Side-chain swaps in a minibinder against a DUF1667 protein

An isoleucine on a cysteine-rich loop marks this site on a bacterial DUF1667 domain-containing protein. Nearby lie a threonine-rich strand and a helix bearing basic and hydrophobic side chains.

Target sequence: MKILTCIVCPVGCKIKIDEDGNIQGARCDRGVGFVKRELLSSERILTTTVKIEGGIVRVIPVKSSRPVSKNKLRDIVKRISNISVPAPINRGDVVYEDNDVKLVATRSVPEREDV

Starting 94-residue minibinder: NEFKKIAKKYVKKFKKVGEKEKLEDPTEKQVFNAIIINSGGFLFPKSKEDIKEVLKELKETLLNIQEILGGTPLFEKISKIAIKFISEVEKLLQ

Co-folded model of the target and the binder:
Amino acid sequence: MKILTCIVCPVGCKIKIDEDGNIQGARCDRGVGFVKRELLSSERILTTTVKIEGGIVRVIPVKSSRPVSKNKLRDIVKRISNISVPAPINRGDVVYEDNDVKLVATRSVPEREDV
Amino acid sequence: NEFKKIAKKYVKKFKKVGEKEKLEDPTEKQVFNAIIINSGGFLFPKSKEDIKEVLKELKETLLNIQEILGGTPLFEKISKIAIKFISEVEKLLQ
Repeated sequence: MKILTCIVCPVGCKIKIDEDGNIQGARCDRGVGFVKRELLSSERILTTTVKIEGGIVRVIPVKSSRPVSKNKLRDIVKRISNISVPAPINRGDVVYEDNDVKLVATRSVPEREDV
Repeated sequence: NEFKKIAKKYVKKFKKVGEKEKLEDPTEKQVFNAIIINSGGFLFPKSKEDIKEVLKELKETLLNIQEILGGTPLFEKISKIAIKFISEVEKLLQ
């Protein structure tokens, strides 16, 4: 038994999937399609943040350049939870890279001016 | 701007969850920071295209959190707030 929350459905249905793959709780066809895609996927684009120093904000949003195995997501997030990079960072810059992941900035973060 | 008002409301709700849960696990802190920043409140999108991209990134972030923390009380609290936020942003874009 697996339970997923549908994010494409405005109601936010809790969709249950039994051992035979039967889907219950979806109120629309888009919710059923969402769950099927999530169940078949072994990889996912990692979307997270990295600490940034000297920027107008304290963290920069990043995403992986390629899908990452779902079973590696937790370890990657843990590895990067305490790293920090200096501002400025431009959208598209590689913020972090190791053997498992290349993280690219999804937004620009300018350097903070001294006050 | 209507997006900024909506974003500020939901960022406040997310922050209240973080205060009550007293997050100590680094992984929980990391995913919690991701949902706050991808709610768009501090980078201020200026166009409908920017808001659509924020919405896409928010949905992707929520799916990441589901993979990492799915089935936990923290995820249940975050998902309820995030889904409502997504719904309000989608109405704004119509």

Every structure and effect on binding described here comes from computation, not experiment. Each variant is built on the best design so far, and all swaps are in the binder.

1. Phe42Leu and Phe75Leu replace rings that rest on the target's Val57 and Thr5, respectively. Together, the swaps leave predicted affinity about the same. Neither leucine holds a steady contact, though binder Ser79 now meets target Thr5, so the rings probably contribute little. The starting design stays.

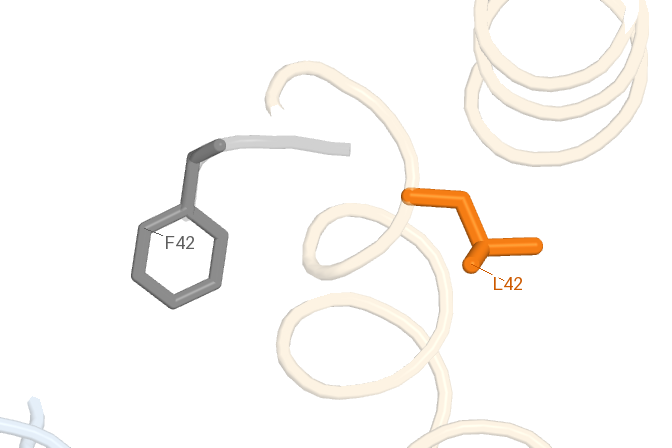
Phe42Leu, with the old binder laid onto the new pose, the old side chain gray and the new orange; target residues, blue in close-ups, are too distant to appear. In every panel, a dashed line is a polar contact in that particular model; the description keeps to bonds found in a majority of the models.

2. Asn38Ser changes a residue that grazes target Thr47, Pro61 and Arg107, and Ser79Trp one that grazes Thr5 and Lys14. The computed verdict is inconsequential. Ser38 has no steady partner, while Trp79 lies against target Thr5 and Ile7. Binder Ala34 and Leu62 lose their contacts, which may cancel that gain. Neither swap is kept.

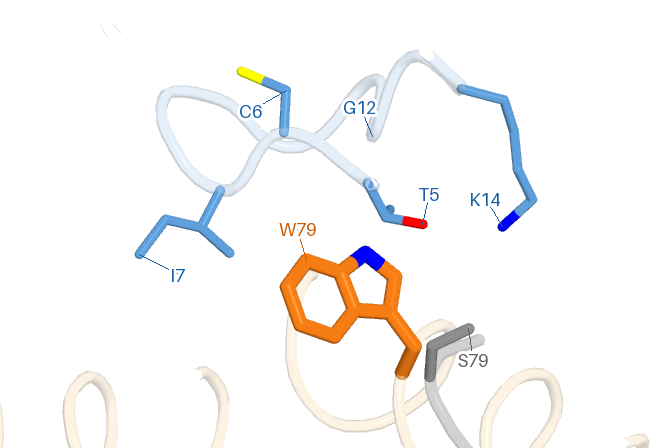
Ser79Trp beside target Thr5, Ile7 and Lys14.

3. Leu63Pro replaces a leucine nestled among target Ile7, Phe34 and Arg44. Glu67Met replaces a glutamate that pairs with target Lys70, touches Leu73 and sits near the like-charged Glu38. This variant is dropped, as it is predicted to bind worse. It cannot be placed reliably on the target, so its contacts are unknown, but proline may disrupt the binder's third helix.

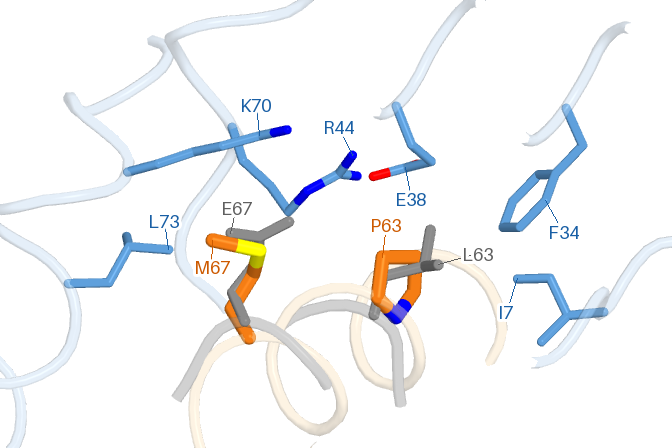
Leu63Pro and Glu67Met with target Ile7, Phe34, Arg44 and Lys70.

4. Gln30Tyr comes with Phe42Lys. The glutamine hydrogen-bonds to target Thr48 and the Thr49 backbone and touches Val77 and Ser81, while the phenylalanine rests on Val57. Relative to the best design so far, the modelled association is essentially unaltered. Tyr30 bonds instead to target Lys51 and the Ser81 backbone, apparently an even trade, and Lys42 still reaches Val57. Both swaps are set aside.

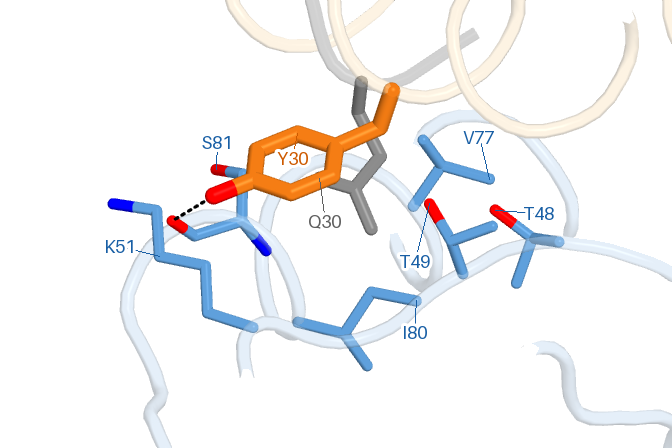
Gln30Tyr among target Thr48, Thr49, Lys51 and Ser81.

5. Thr27Val alters a residue that skims target Arg74, Val77 and Lys78, and Val54Gly one with no steady contact. The predicted effect is favorable for binding, and both swaps are carried forward. Val27 settles against target Arg74 and Lys78, whose long carbon stems plausibly suit a methyl better than a hydroxyl. Gly54 stays clear of the target, but the backbone of binder Thr61 gains a hydrogen bond to target Thr47, so either swap could contribute.

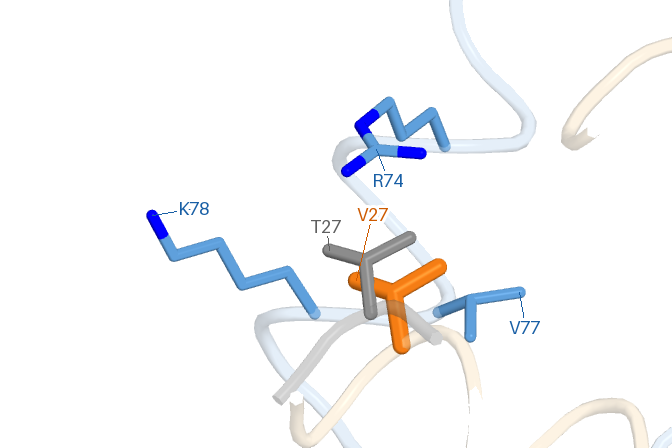
Thr27Val beside target Arg74, Val77 and Lys78.

6. Glu57Ile changes a residue in faint contact with target Thr47, Lys63 and Thr106, and Leu69Phe one that just reaches Arg74. These swaps do not appreciably alter predicted affinity. Ile57 leans on target Thr106, and Phe69 remains at the fringe of Arg74. The added hydrophobic surface is perhaps too exposed to help, and neither swap is kept.

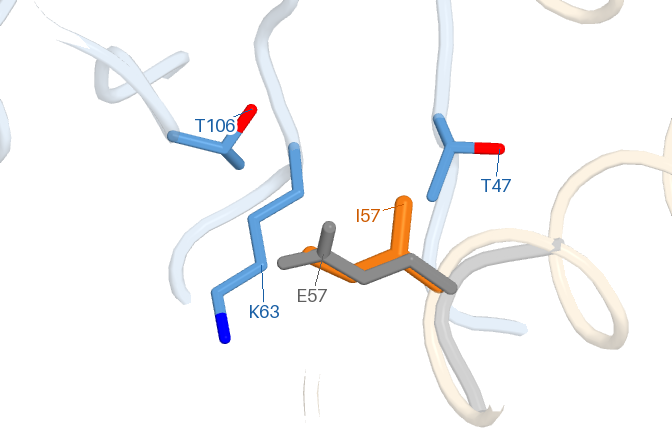
Glu57Ile with target Thr47, Lys63 and Thr106.

7. Gln30Asn shortens an amide that bonds to the backbone of target Thr49 and touches Val77 and Ser81. Asn38Tyr enlarges a residue that only brushes target Pro61. The computed verdict is beneficial, and both are carried forward. Asn30 keeps the backbone bond and adds one to target Thr48. Tyr38 lies on target Thr47 and Pro61 and bonds to the Val62 backbone. Both may help, since a short amide suits the polar strand and aromatic rings pack well against proline.

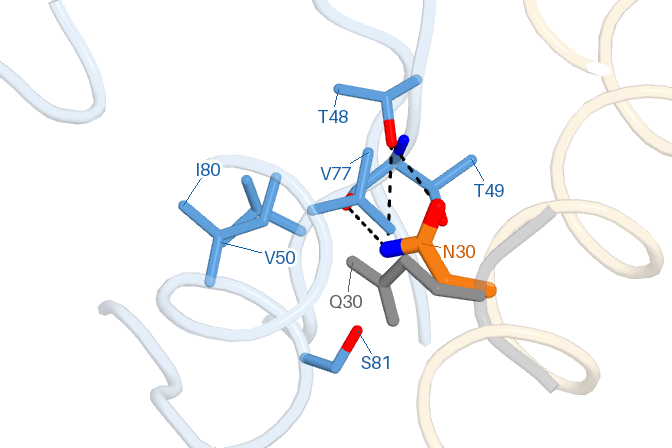
Gln30Asn among target Thr48, Thr49, Val77 and Ser81.

8. Glu60Pro replaces a residue lightly touching target Arg44, Ile45 and Thr47, while Leu63Phe enlarges the leucine against Ile7, Phe34 and Arg44. The variant is discarded, with far worse predicted binding. Phe63 keeps those neighbors and adds target Glu38, and Pro60 makes only glancing contact. Binder Glu53 and Glu57 lose their salt bridges to target Lys63, and binder Lys59 leaves Ile7. The proline, the bulky ring or both may displace the third helix.

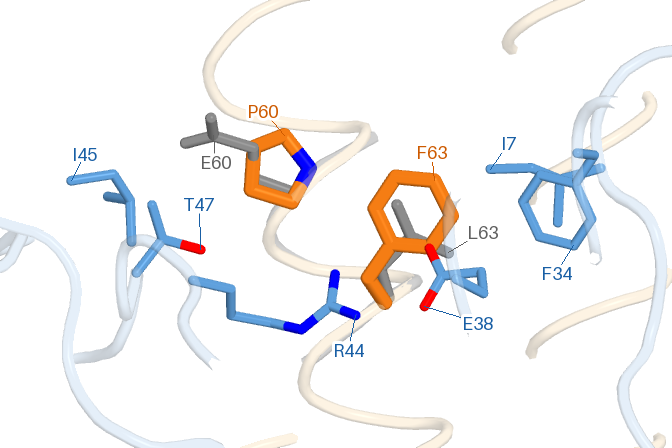
Glu60Pro and Leu63Phe with target Ile7, Phe34, Arg44 and Thr47.

9. Pro26Asn changes a residue whose backbone bonds to target Ser81, and Tyr38Glu removes the tyrosine engaging Thr47, Pro61 and Val62. Compared with the best design so far, the pair weakens the modelled association and is rejected. Asn26 touches target Ser81 and bonds to Asn82, but the new glutamate finds no steady partner, and binder Asn30 loses its bond to Thr48. Losing the ring's packing is a likely cause.

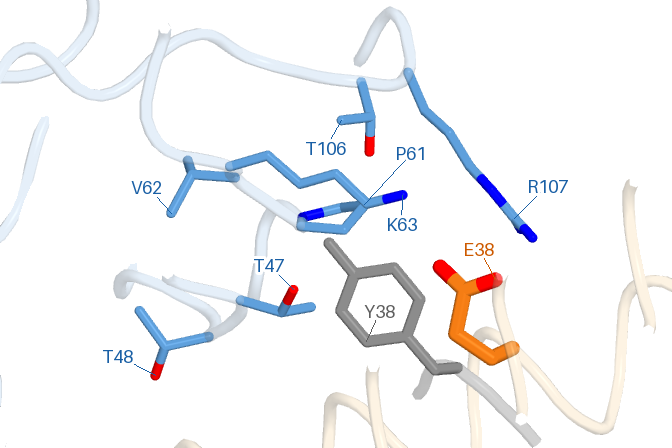
Tyr38Glu with target Thr47, Pro61, Val62 and Thr106.

10. Glu76Lys reverses a charge paired with target Lys14, and Glu90Asp shortens a residue that grazes Val8. The expected effect on binding is neutral. Neither new residue contacts the target steadily, which suggests that the salt bridge is worth little, as is common for exposed ion pairs. The swaps are not retained.

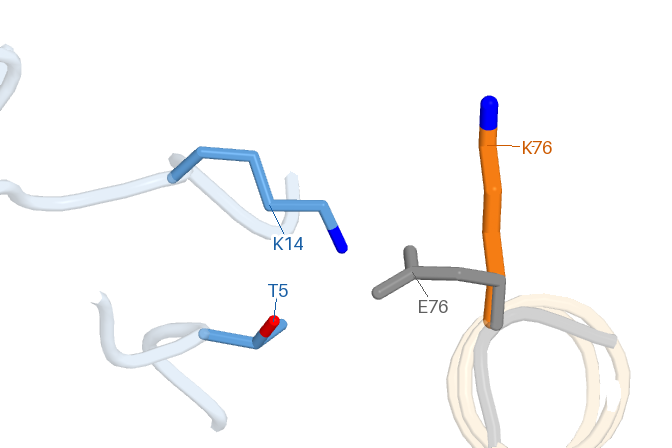
Glu76Lys near target Thr5 and Lys14.

11. Val31Leu, Ile37Asn and Ile83Leu come together. Val31 has no steady contact, Ile37 rests on target Val59 and Pro61 with a backbone bond to Arg107, and Ile83 lies on target Ile7 and Pro10. The swaps increase predicted affinity, and all are carried forward. Leu31 just reaches target Val77, Asn37 trades Val59 for Thr49, and Leu83 keeps the same partners. Binder Asn30 gains a bond to target Ser81, and binder Tyr38 settles on Thr106. A subtle reseating may explain the gain, but no single swap can be credited.

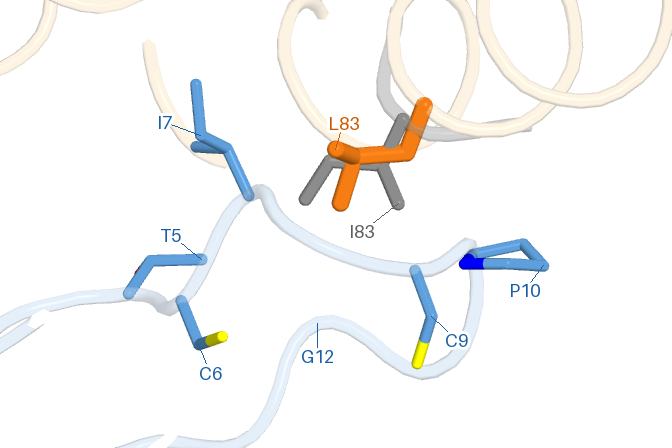
Ile83Leu beside target Ile7, Cys9 and Pro10.

12. Leu63Val shortens the leucine against target Ile7, Phe34 and Arg44, and Leu69Arg adds charge to a position that skims Arg74. The computed verdict is detrimental, so neither is kept. Val63 retains only target Arg44, while Arg69 sits close to the like-charged Arg74. Lost hydrophobic packing and repulsion are both plausible causes.

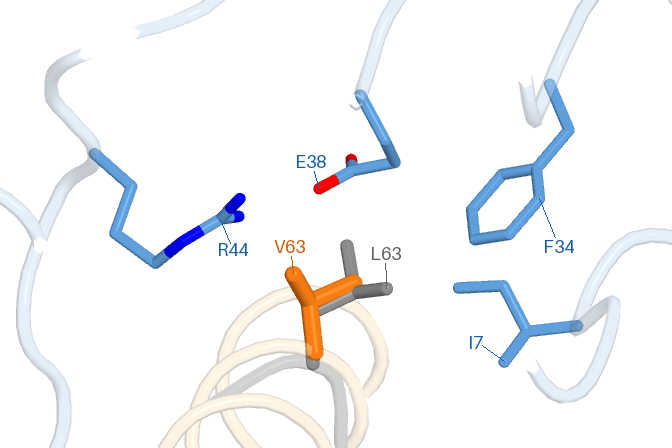
Leu63Val with target Ile7, Phe34, Glu38 and Arg44.

13. Asn30Phe replaces the amide that bonds to target Thr48, Ser81 and the Thr49 backbone. It comes with Asn33Gln and Leu62Phe, at positions touching target Thr49 and Ile7, respectively. This variant is dropped, being predicted to bind far worse. Phe30 presses on target Thr49, Val77, Ile80 and Ser81 without hydrogen bonds, Gln33 bonds to Thr49, and Phe62 stays on Ile7. The lost bonds at position 30 may matter most, since the tyrosine tolerated there earlier forms substitutes.

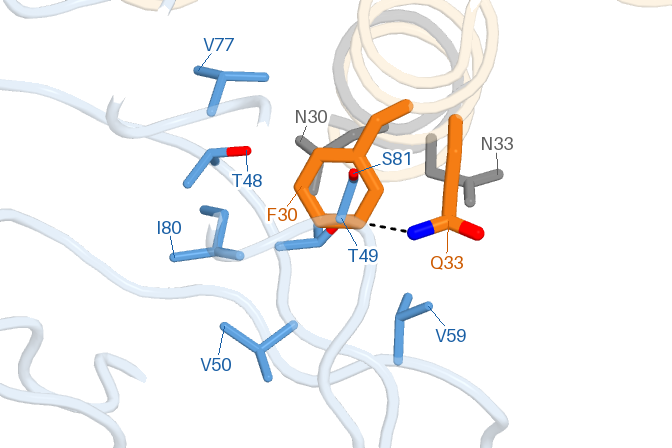
Asn30Phe and Asn33Gln among target Thr48, Thr49, Val59, Val77 and Ser81.

14. Pro26Leu changes a residue now only brushing target Ser81, and Leu83Ile restores the original side chain against Ile7 and Pro10. Against the best design so far, the modelled association hardly changes. Leu26 remains peripheral and Ile83 keeps the same partners, so leucine and isoleucine seem interchangeable at 83. The binder retains Pro26 and Leu83.

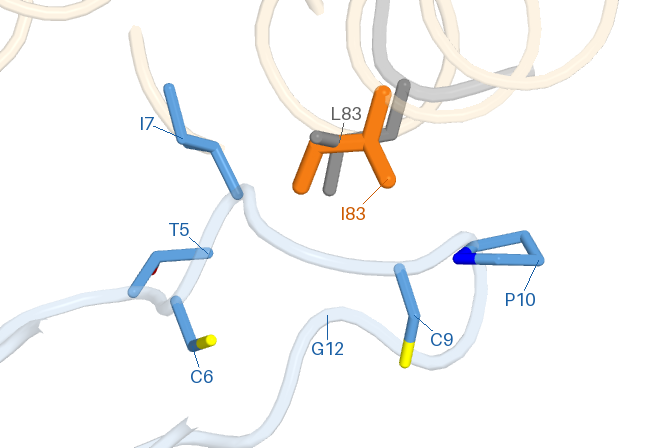
Leu83Ile beside target Ile7, Cys9 and Pro10.

15. Glu57Asp and Glu60Asp shorten acids that form salt bridges with target Lys63 and Arg44, respectively. The predicted effect is neutral for binding. Asp57 keeps its bridge and Asp60 does not, while binder Glu53 gains one with target Arg91. These exchanges may balance out, and neither swap is adopted.

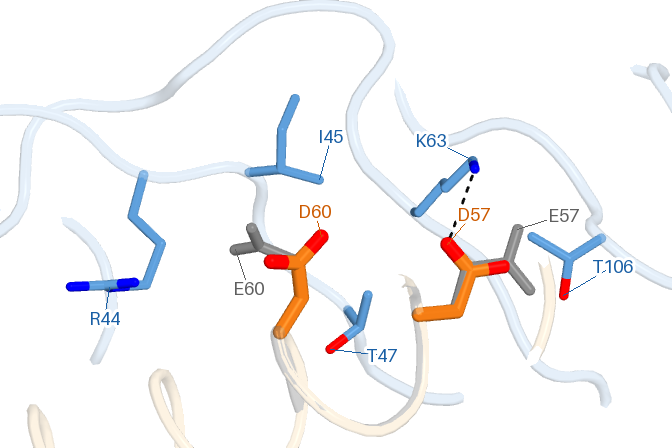
Glu57Asp and Glu60Asp with target Arg44, Thr47 and Lys63.

16. Tyr38Ala removes the ring that lies on target Thr47, Pro61 and Thr106 and bonds to Thr106 and the Val62 backbone. Leu83Glu puts a charge in place of the leucine on target Ile7 and Pro10. The swaps greatly decrease predicted affinity and are rejected. Ala38 has no steady contact, and Glu83 gives up the packing for a bond to the backbone of target Gly12. Salt bridges to target Lys63 also vanish. Losing nonpolar contact at both sites probably loosens the wider interface.

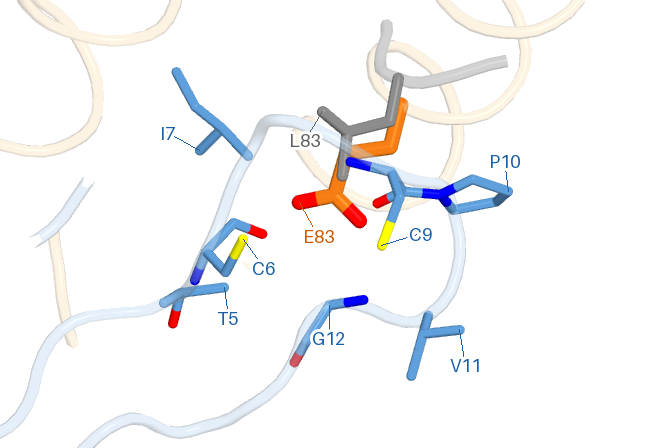
Leu83Glu with target Ile7, Pro10 and Gly12.

The best design overall is variant 11, which is predicted to bind far better than the start. It carries Thr27Val, Gln30Asn, Val31Leu, Ile37Asn, Asn38Tyr, Val54Gly and Ile83Leu.

Final sequence: NEFKKIAKKYVKKFKKVGEKEKLEDPVEKNLFNAIINYSGGFLFPKSKEDIKEGLKELKETLLNIQEILGGTPLFEKISKIALKFISEVEKLLQ

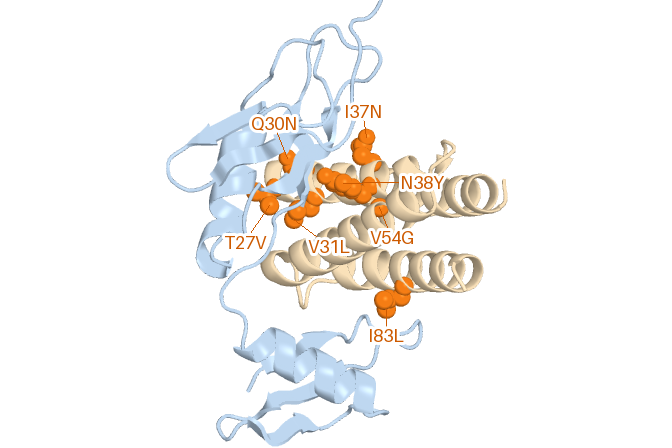
The final complex, with the target pale blue, the binder pale orange and side chains that differ from the start as orange spheres.

What this target wants must be inferred, because no swap is tested alone. On the binder's second helix, the predictions favor a short amide at 30 to hydrogen-bond with target Thr48, Thr49 and Ser81, and a tyrosine at 38 to cover Thr47 and Pro61 while bonding to the Val62 backbone. A small hydrophobic residue at 27, facing the target's helix, also accompanies a gain, as do Leu31, Asn37 and Gly54, whose roles are less clear.

Around target Ile7, the predictions favor medium-sized aliphatic side chains: leucine at binder position 63, where it also reaches Phe34 and Arg44, and leucine or isoleucine at 83, beside Pro10. Binder Asn64, Gln66 and Ile68 also line the interface but are never varied. Positions 42, 57, 75 and 76 appear tolerant, and individual salt bridges seem to count for little.

The predictions disfavor variants that put proline in the third helix, shrink or enlarge Leu63, strip the ring from 38 or the hydrogen bonds from 30, place an acid at 83, or set a positive charge at 69 beside target Arg74.